Fitting a minibinder to an AlpA family transcriptional regulator

The binder covers a mostly helical surface of its target, an AlpA family transcriptional regulator from Enterobacterales. On these helices and their adjoining loops, leucine, isoleucine and tryptophan side chains lie among polar and charged neighbours. The binder, 80 residues long, meets them with its first and second helices.

Target sequence: MVTSNQPPAQDYPTLEDSIMTKNISLLDNQLVDMRFITKLTGLTDKWFYKLIKDELFPKPIKLGRSSRWKKSEVELWLQQRIADSRGH

Starting binder: ESSMNRIVRVLVQYFQIALRRLQRAKRAGGGRLSREQRRSVRNALRMAEPLRDEIIDNNGAPELLRQIEELIREFRRLLQ

Structure prediction before any mutation:
């Protein structure tokens, strides 16, 4: 699916331009919605909303009616469970 | 294997480790858990019980369902 924030693949002239392109897209890559979370995990929004209510999952950032999460917080939450699943 | 089953397996393993630690802690505390340890048991249940429902609702692997149900029973036993 083509998004409005897809990085411009045609603009690759220098290292600094490549870094700037990443910085422009960092807000989109750093903020994810529930659809990203459910696709990543295969679990439903219903499960995650129960965890959010019980403060067992990172709180959403509210953007109007939309909820967003920092991608790093979601990934850290998962990484912590994965690490603990291995017995420390 | 589906991505749901993969993540559920990780979560089941996470719960199994947490359960063993809390069981050891209860034995070391003379059959009692601290207030904070009891909160950990309740938090595990708040994650596990809806996860069981997810497994049922989405036709997850039957072995994973059996494992989560056993974990729920054992966590509840710790609070008794």
């Amino acid at each position: 699916m083509v998004t409005s924030n897809q990085p411009p693949a045609q603009d690759y002239p220098t290292l600094e331009d490549s870094i700037m392109t990443k910085n422009i897209s960092l807000l989109d890559n750093q903020l994810v919605d529930m659809r990203f979370i459910t696709k990543l995990t295969g679990l439903t929004d219903k499960w995650f909303y129960k965890l959010i209510k019980d403060e067992l999952f990172p709180k959403p950032i509210k953007l109007g009616r939309s909820s967003r999460w920092k991608k790093s917080e979601v990934e850290l939450w998962l990484q912590q469970r994965i690490a603990d699943s291995r017995g420390h | 294997e589906s991505s749901m089953n993969r993540i559920v397996r990780v979560l089941v393993q996470y719960f199994q480790i947490a359960l063993r630690r809390l069981q050891r802690a209860k034995r070391a505390g003379g059959g009692r858990l601290s207030r904070e340890q009891r909160r950990s048991v309740r938090n595990a249940l708040r994650m596990a019980e809806p996860l069981r429902d997810e497994i049922i609702d989405n036709n997850g692997a039957p072995e994973l369902l059996r494992q989560i149900e056993e974990l729920i029973r054992e966590f509840r036993r710790l609070l008794q």

The structures and binding outcomes described here are computed, so they are plausible estimates and not measurements.

The first step is Arg46→Asp, where an arginine on the binder's second helix rests against the target's Asp54. Which is predicted to bind more tightly, the variant or the starting design? The starting design. The variant has no reliable placement on the target, plausibly because one negative charge now faces another.

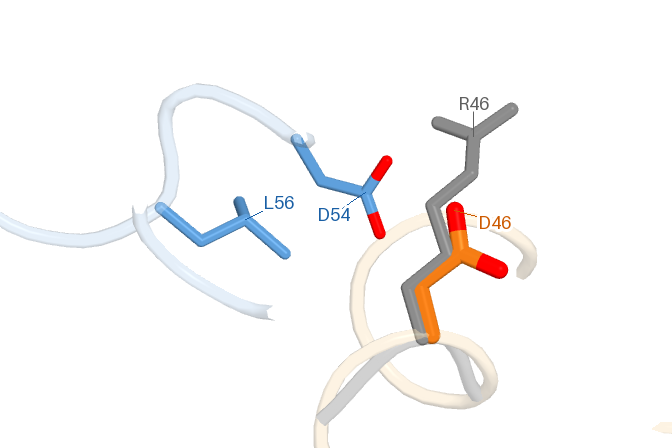
Arg46→Asp is overlaid on the earlier pose, with the old side chain gray, the new one orange and target residues Asp54 and Leu56 blue. These views use one predicted model apiece and draw its polar contacts as dashes; the text goes by what most predictions agree on, which may be fewer bonds.

Tyr14, on the binder's first helix, lies against the target's Arg81, Asp84 and Ser85. Is a Tyr14→Phe variant modelled as a stronger binder or a weaker one? A weaker one, with an uncertain position on the target. Phenylalanine keeps the ring and lacks only the hydroxyl, which suggests that these polar surroundings prefer a polar tip.

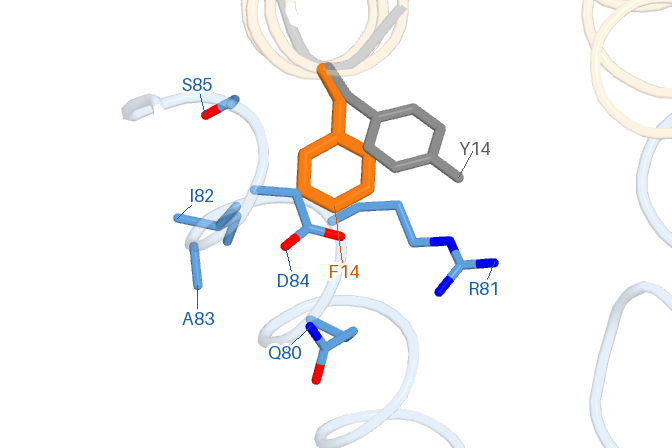
Tyr14→Phe is overlaid on the earlier pose near target Arg81, Asp84 and Ser85.

Back at the binder arginine beside the target's Asp54, which way does predicted affinity move with Arg46→Asn? Downward. No dependable complex emerges, but asparagine is short and neutral, so losing arginine's charge and reach seems costly even without added repulsion.

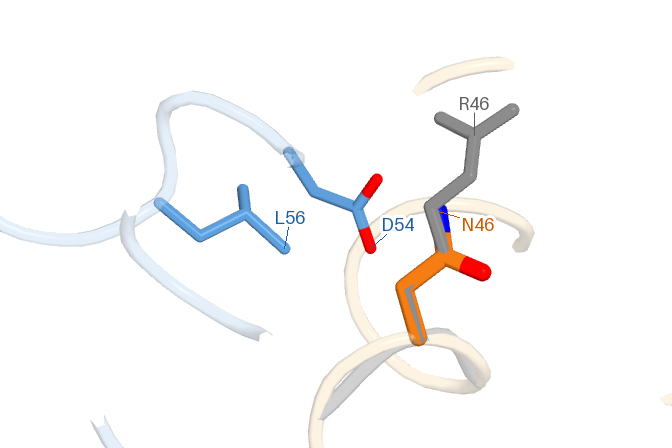
Arg46→Asn is set on the earlier pose beside target Asp54 and Leu56.

Ser3, early in the binder's first helix, only grazes the target's Thr41 and Gly42. Is computed binding better after Ser3→Asp? No, it is worse. The new contacts cannot be trusted, though a short, charged carboxylate may sit poorly near the backbone carbonyls where a target helix ends.

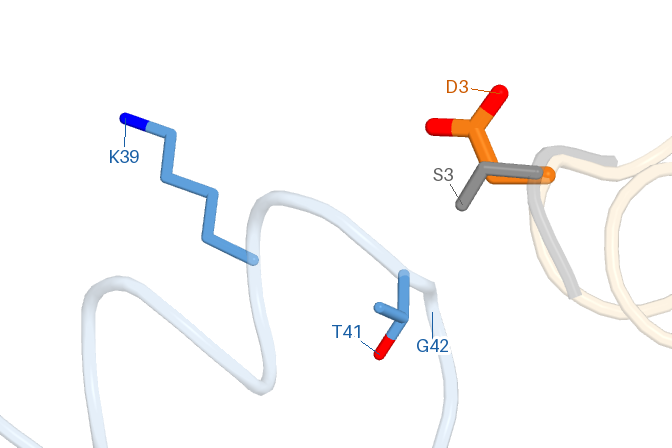
Ser3→Asp is shown with target Lys39, Thr41 and Gly42.

On the binder's first helix, Ile7 contacts the target's Thr41, Leu43 and Leu78, while Val10 meets the target's Ile82. What would you expect from Ile7→Arg together with Val10→Ala? Expect weaker binding. The variant finds no convincing fit. Putting a charge among hydrophobic groups and shrinking a neighbouring side chain could each hurt, and this step cannot separate them.

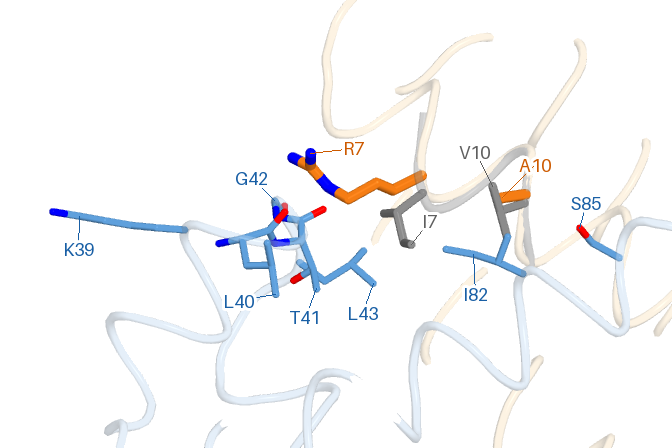
Ile7→Arg and Val10→Ala are overlaid on the earlier pose near target Thr41, Leu43 and Ile82.

Glu54, on the binder's second helix, hydrogen-bonds to the side chain and backbone of the target's Thr44 and leans on its Trp47. Does Glu54→Ala disrupt the association? In the prediction it does, leaving the bound arrangement unclear. The likely cause is that alanine's methyl group cannot accept those hydrogen bonds.

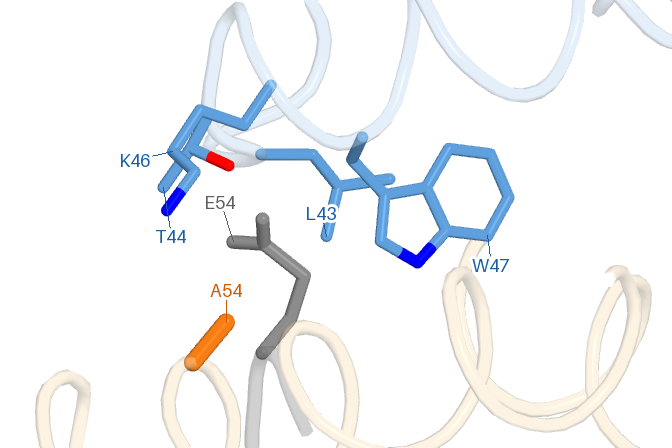
Glu54→Ala appears with target Leu43, Thr44, Lys46 and Trp47.

The next step pairs Arg21→Thr with Glu54→Val. The arginine, on the binder's first helix, hydrogen-bonds to the target's His88, and the glutamate to its Thr44. Which should bind more tightly, this variant or the best design so far? The best design so far, by prediction. The variant cannot be placed with confidence. Valine, like alanine, offers no polar group to the target's Thr44, although the arginine's loss may also contribute.

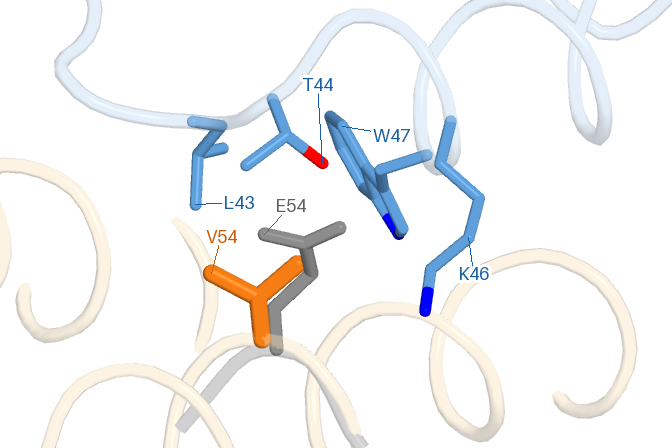
Glu54→Val is set on the earlier pose near target Thr44 and Trp47.

The binder's Ile7 sits against the target's Thr41, Leu43 and Leu78, and a turn along the helix Leu11 touches the target's Trp47 and Arg81. Do Ile7→Val and Leu11→Val together make a stronger or a weaker predicted binder? A weaker one, with no well-defined complex. Valine is still hydrophobic but smaller, so one or both positions may fall short of the target surface.

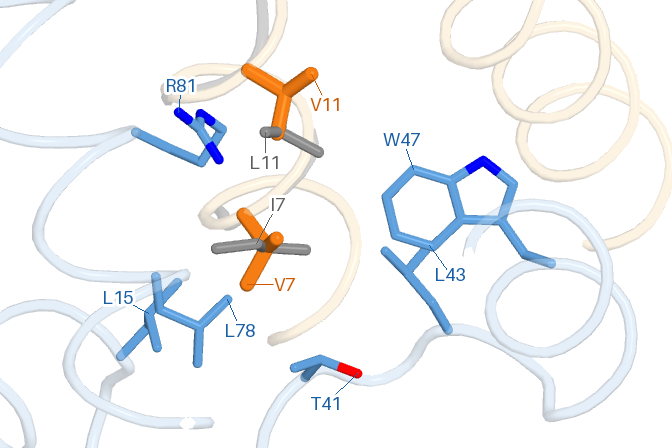
Ile7→Val and Leu11→Val are shown with target Thr41, Leu43, Trp47, Leu78 and Arg81.

The binder's Ser3 is still in faint contact with the target's Thr41 and Gly42. In which direction does modelled affinity move with Ser3→Gln? Upward, by a large margin. Glutamine hydrogen-bonds to the backbone of the target's Leu40 and lies against its Thr41, while the binder's Glu54 gains contact with the target's Leu43. Glutamine probably suits this site because it reaches farther than serine and, unlike aspartate, can donate a hydrogen bond. This becomes the best design so far, and Gln3 is carried forward.

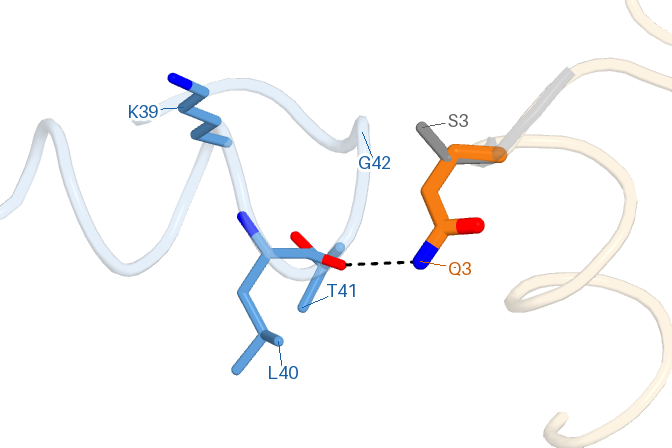
Ser3→Gln appears with target Lys39, Leu40, Thr41 and Gly42.

Asn58, on the binder's second helix, just brushes the target's Thr44. Is predicted binding better after Asn58→Leu, or not? It is far worse, and the variant has no trustworthy placement. So light an original contact does not explain so large a loss.

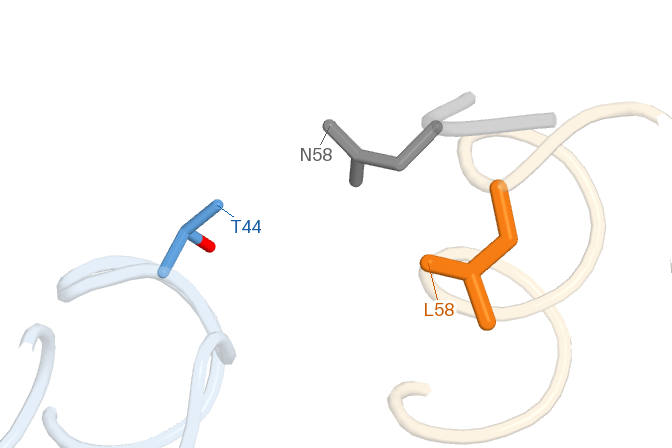
Asn58→Leu is overlaid on the earlier pose beside target Thr44.

The binder's Glu54 now touches the target's Leu43 and Trp47 as well as hydrogen-bonding to its Thr44. What would you expect of Glu54→Lys? Expect much weaker binding. The modelled complex is unreliable, but lysine's positively charged tip cannot accept hydrogen bonds, and the target's nearby Lys46 may repel it.

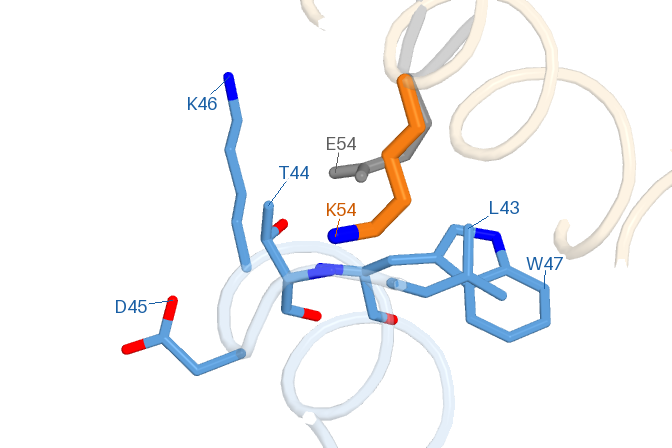
Glu54→Lys is set on the earlier pose near target Thr44, Lys46 and Trp47.

Leu51 of the binder's second helix nestles against the target's Leu43 and Trp47. Does Leu51→Ile disrupt the modelled association? Yes, severely, and no clear binding arrangement remains. The side chains are equal in size, so shape is the likely issue: isoleucine branches closer to the backbone, which alters packing and suits a helix less well.

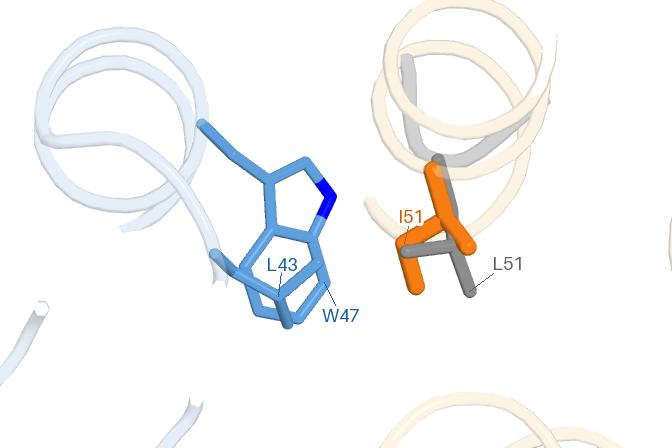
Leu51→Ile is overlaid on the earlier pose with target Leu43 and Trp47.

Arg46→Glu changes the binder residue that rests on the target's Asp54. Which is computed to hold the target more tightly, the variant or the best design so far? The best design so far, by a wide margin. The variant's contacts are uncertain, but glutamate presumably brings the same charge conflict as aspartate.

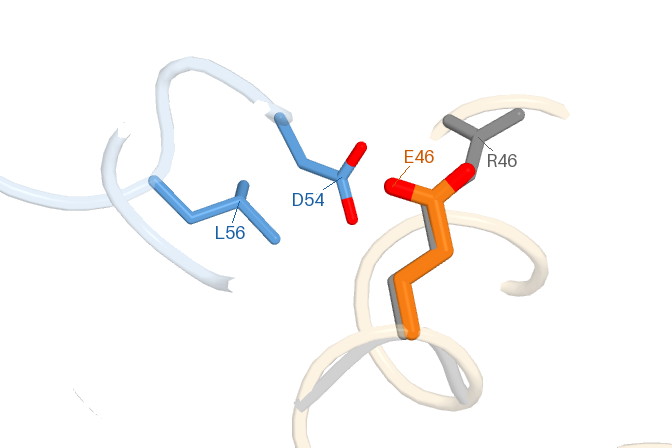
Arg46→Glu is set on the earlier pose near target Asp54 and Leu56.

At the same binder position, facing the target's Asp54, does Arg46→Met give a stronger or a weaker predicted binder? A much weaker one, without a dependable fit. Methionine is long and flexible but uncharged, which suggests that length alone cannot replace arginine.

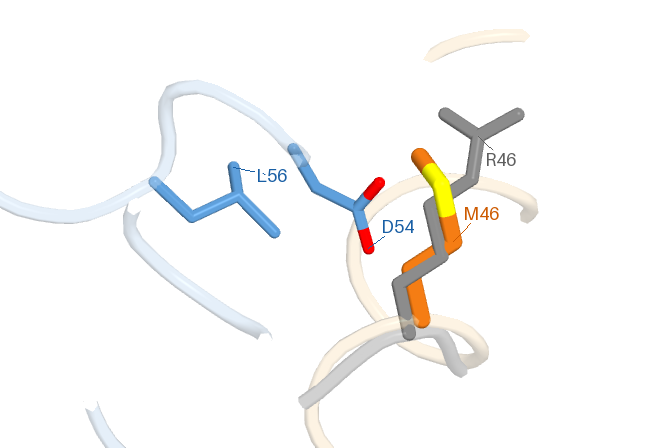
Arg46→Met is shown with target Asp54 and Leu56.

In the best design so far, the binder's Ile7 touches the target's Thr41 and Leu78. Where does predicted affinity go with Ile7→Met? Sharply upward. Methionine keeps those contacts and also reaches the target's Leu43, which the binder's Met4 and Glu54 stop touching. The binder's Gln3 gains contact with the target's Gly42. A flexible, unbranched side chain probably fills this hydrophobic patch better. Met7 is carried forward alongside Gln3.

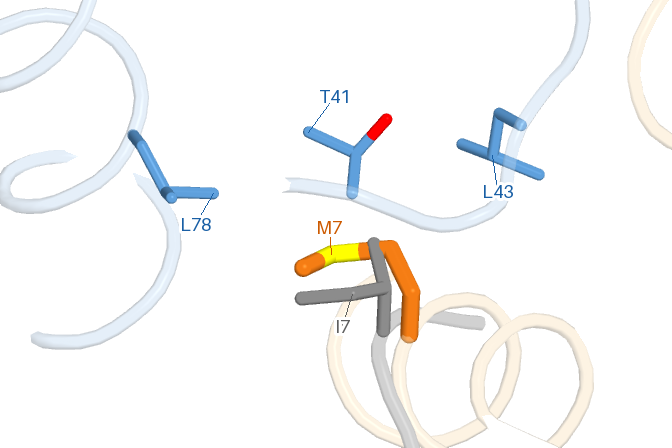
Ile7→Met appears with target Thr41, Leu43 and Leu78.

The binder's Arg46 still lies against the target's Asp54. Is modelled binding better after Arg46→Lys? Not better, but about the same, so arginine stays. Lysine keeps the contact, and since the acidic and neutral replacements all fare worse, a long side chain with a positive charge appears to be what matters.

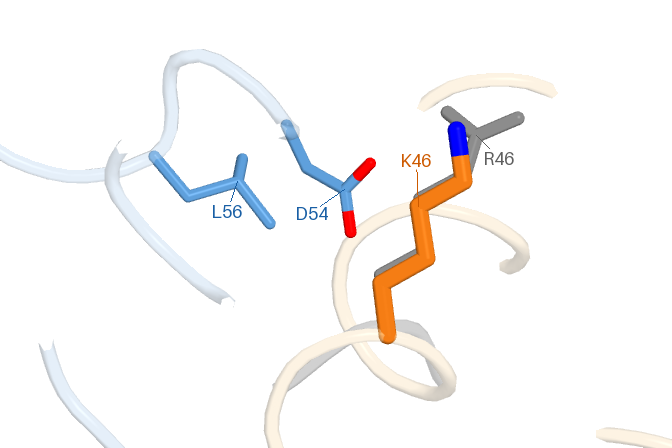
Arg46→Lys is shown beside target Asp54 and Leu56.

On the binder's first helix, Gln13 touches the target's Ser85, and Ile17 touches the target's Ser85 and Arg86. What would you expect from Gln13→Arg with Ile17→Asn? Expect stronger binding, probably. Arginine keeps the contact with the target's Ser85, and asparagine hydrogen-bonds to the target backbone at Asp84, Ser85 and Gly87, though the binder's Glu54 loses touch with the target's Trp47. An amide may satisfy exposed backbone at this helix end as isoleucine cannot, but neither change is tested alone. Both are carried forward.

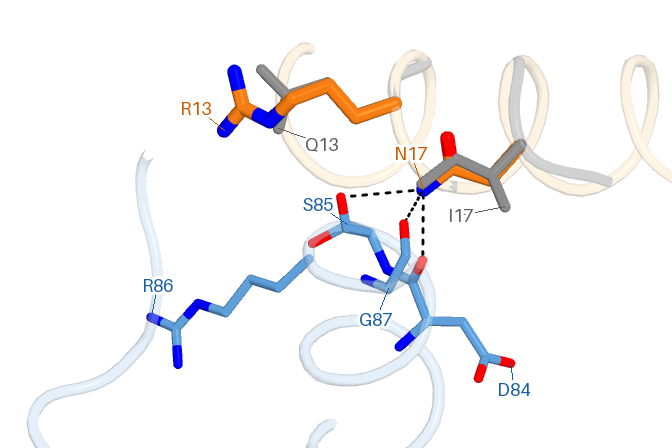
Gln13→Arg and Ile17→Asn appear with target Asp84, Ser85, Arg86 and Gly87.

The binder's Val10 meets the target's Ile82. Met47, on the binder's second helix, lies against the target's Leu51 and Leu56 and hydrogen-bonds through its own backbone to the target's Trp47. Do Val10→Ser and Met47→Leu together disrupt the association? Yes, it is predicted to weaken greatly, so neither is kept. Both new residues retain those partners, and the binder's Met7 gains contact with the target's Ile82. However, the binder's Leu11 loses the target's Arg81, while the binder's Tyr14 and Asn17 lose their packing and hydrogen bond, respectively, with the target's Ser85. A polar serine against a hydrophobic partner, or a branched leucine in methionine's place, may shift the first helix.

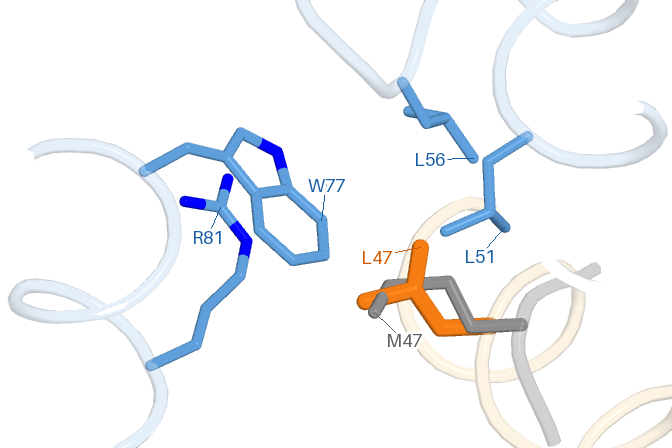
Met47→Leu is shown with target Leu51, Leu56, Trp77 and Arg81.

The best design overall carries Ser3→Gln, Ile7→Met, Gln13→Arg and Ile17→Asn. It has a confidently modelled interface and is predicted to bind far better than the starting design.

Final binder: ESQMNRMVRVLVRYFQNALRRLQRAKRAGGGRLSREQRRSVRNALRMAEPLRDEIIDNNGAPELLRQIEELIREFRRLLQ

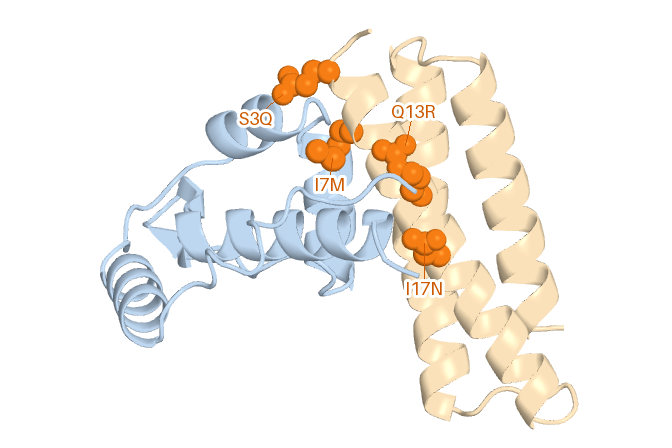
The whole final complex shows the target in pale blue and the binder in pale orange, with side chains that differ from the start as orange spheres.

What, then, does this target want from a binder? The predictions favor a closely fitted hydrophobic centre. It has methionine at binder position 7 against the target's Thr41, Leu43 and Leu78, and leucine at binder position 51 against the target's Leu43 and Trp47. The binder's Val10, Leu11 and Met47 extend that surface and seem worth keeping, though each is changed only as part of a pair.

Around the centre, the predictions favor polar groups that reach the target's backbone. The binder's Gln3 bonds to the target's Lys39 and Leu40 in the final complex, the binder's Glu54 to the target's Thr44, and the binder's Asn17, introduced with Arg13, to the target's Asp84, Ser85 and Gly87. They also favor tyrosine at binder position 14 and arginine or lysine at binder position 46, opposite the target's Asp54. In the binder, they argue against acidic or neutral residues at 46, giving up glutamate at 54, and shrinking the hydrophobic side chains or making them polar. Aspartate at 3 and leucine at 58 are disfavored too, as are even the close substitutes phenylalanine at 14 and isoleucine at 51.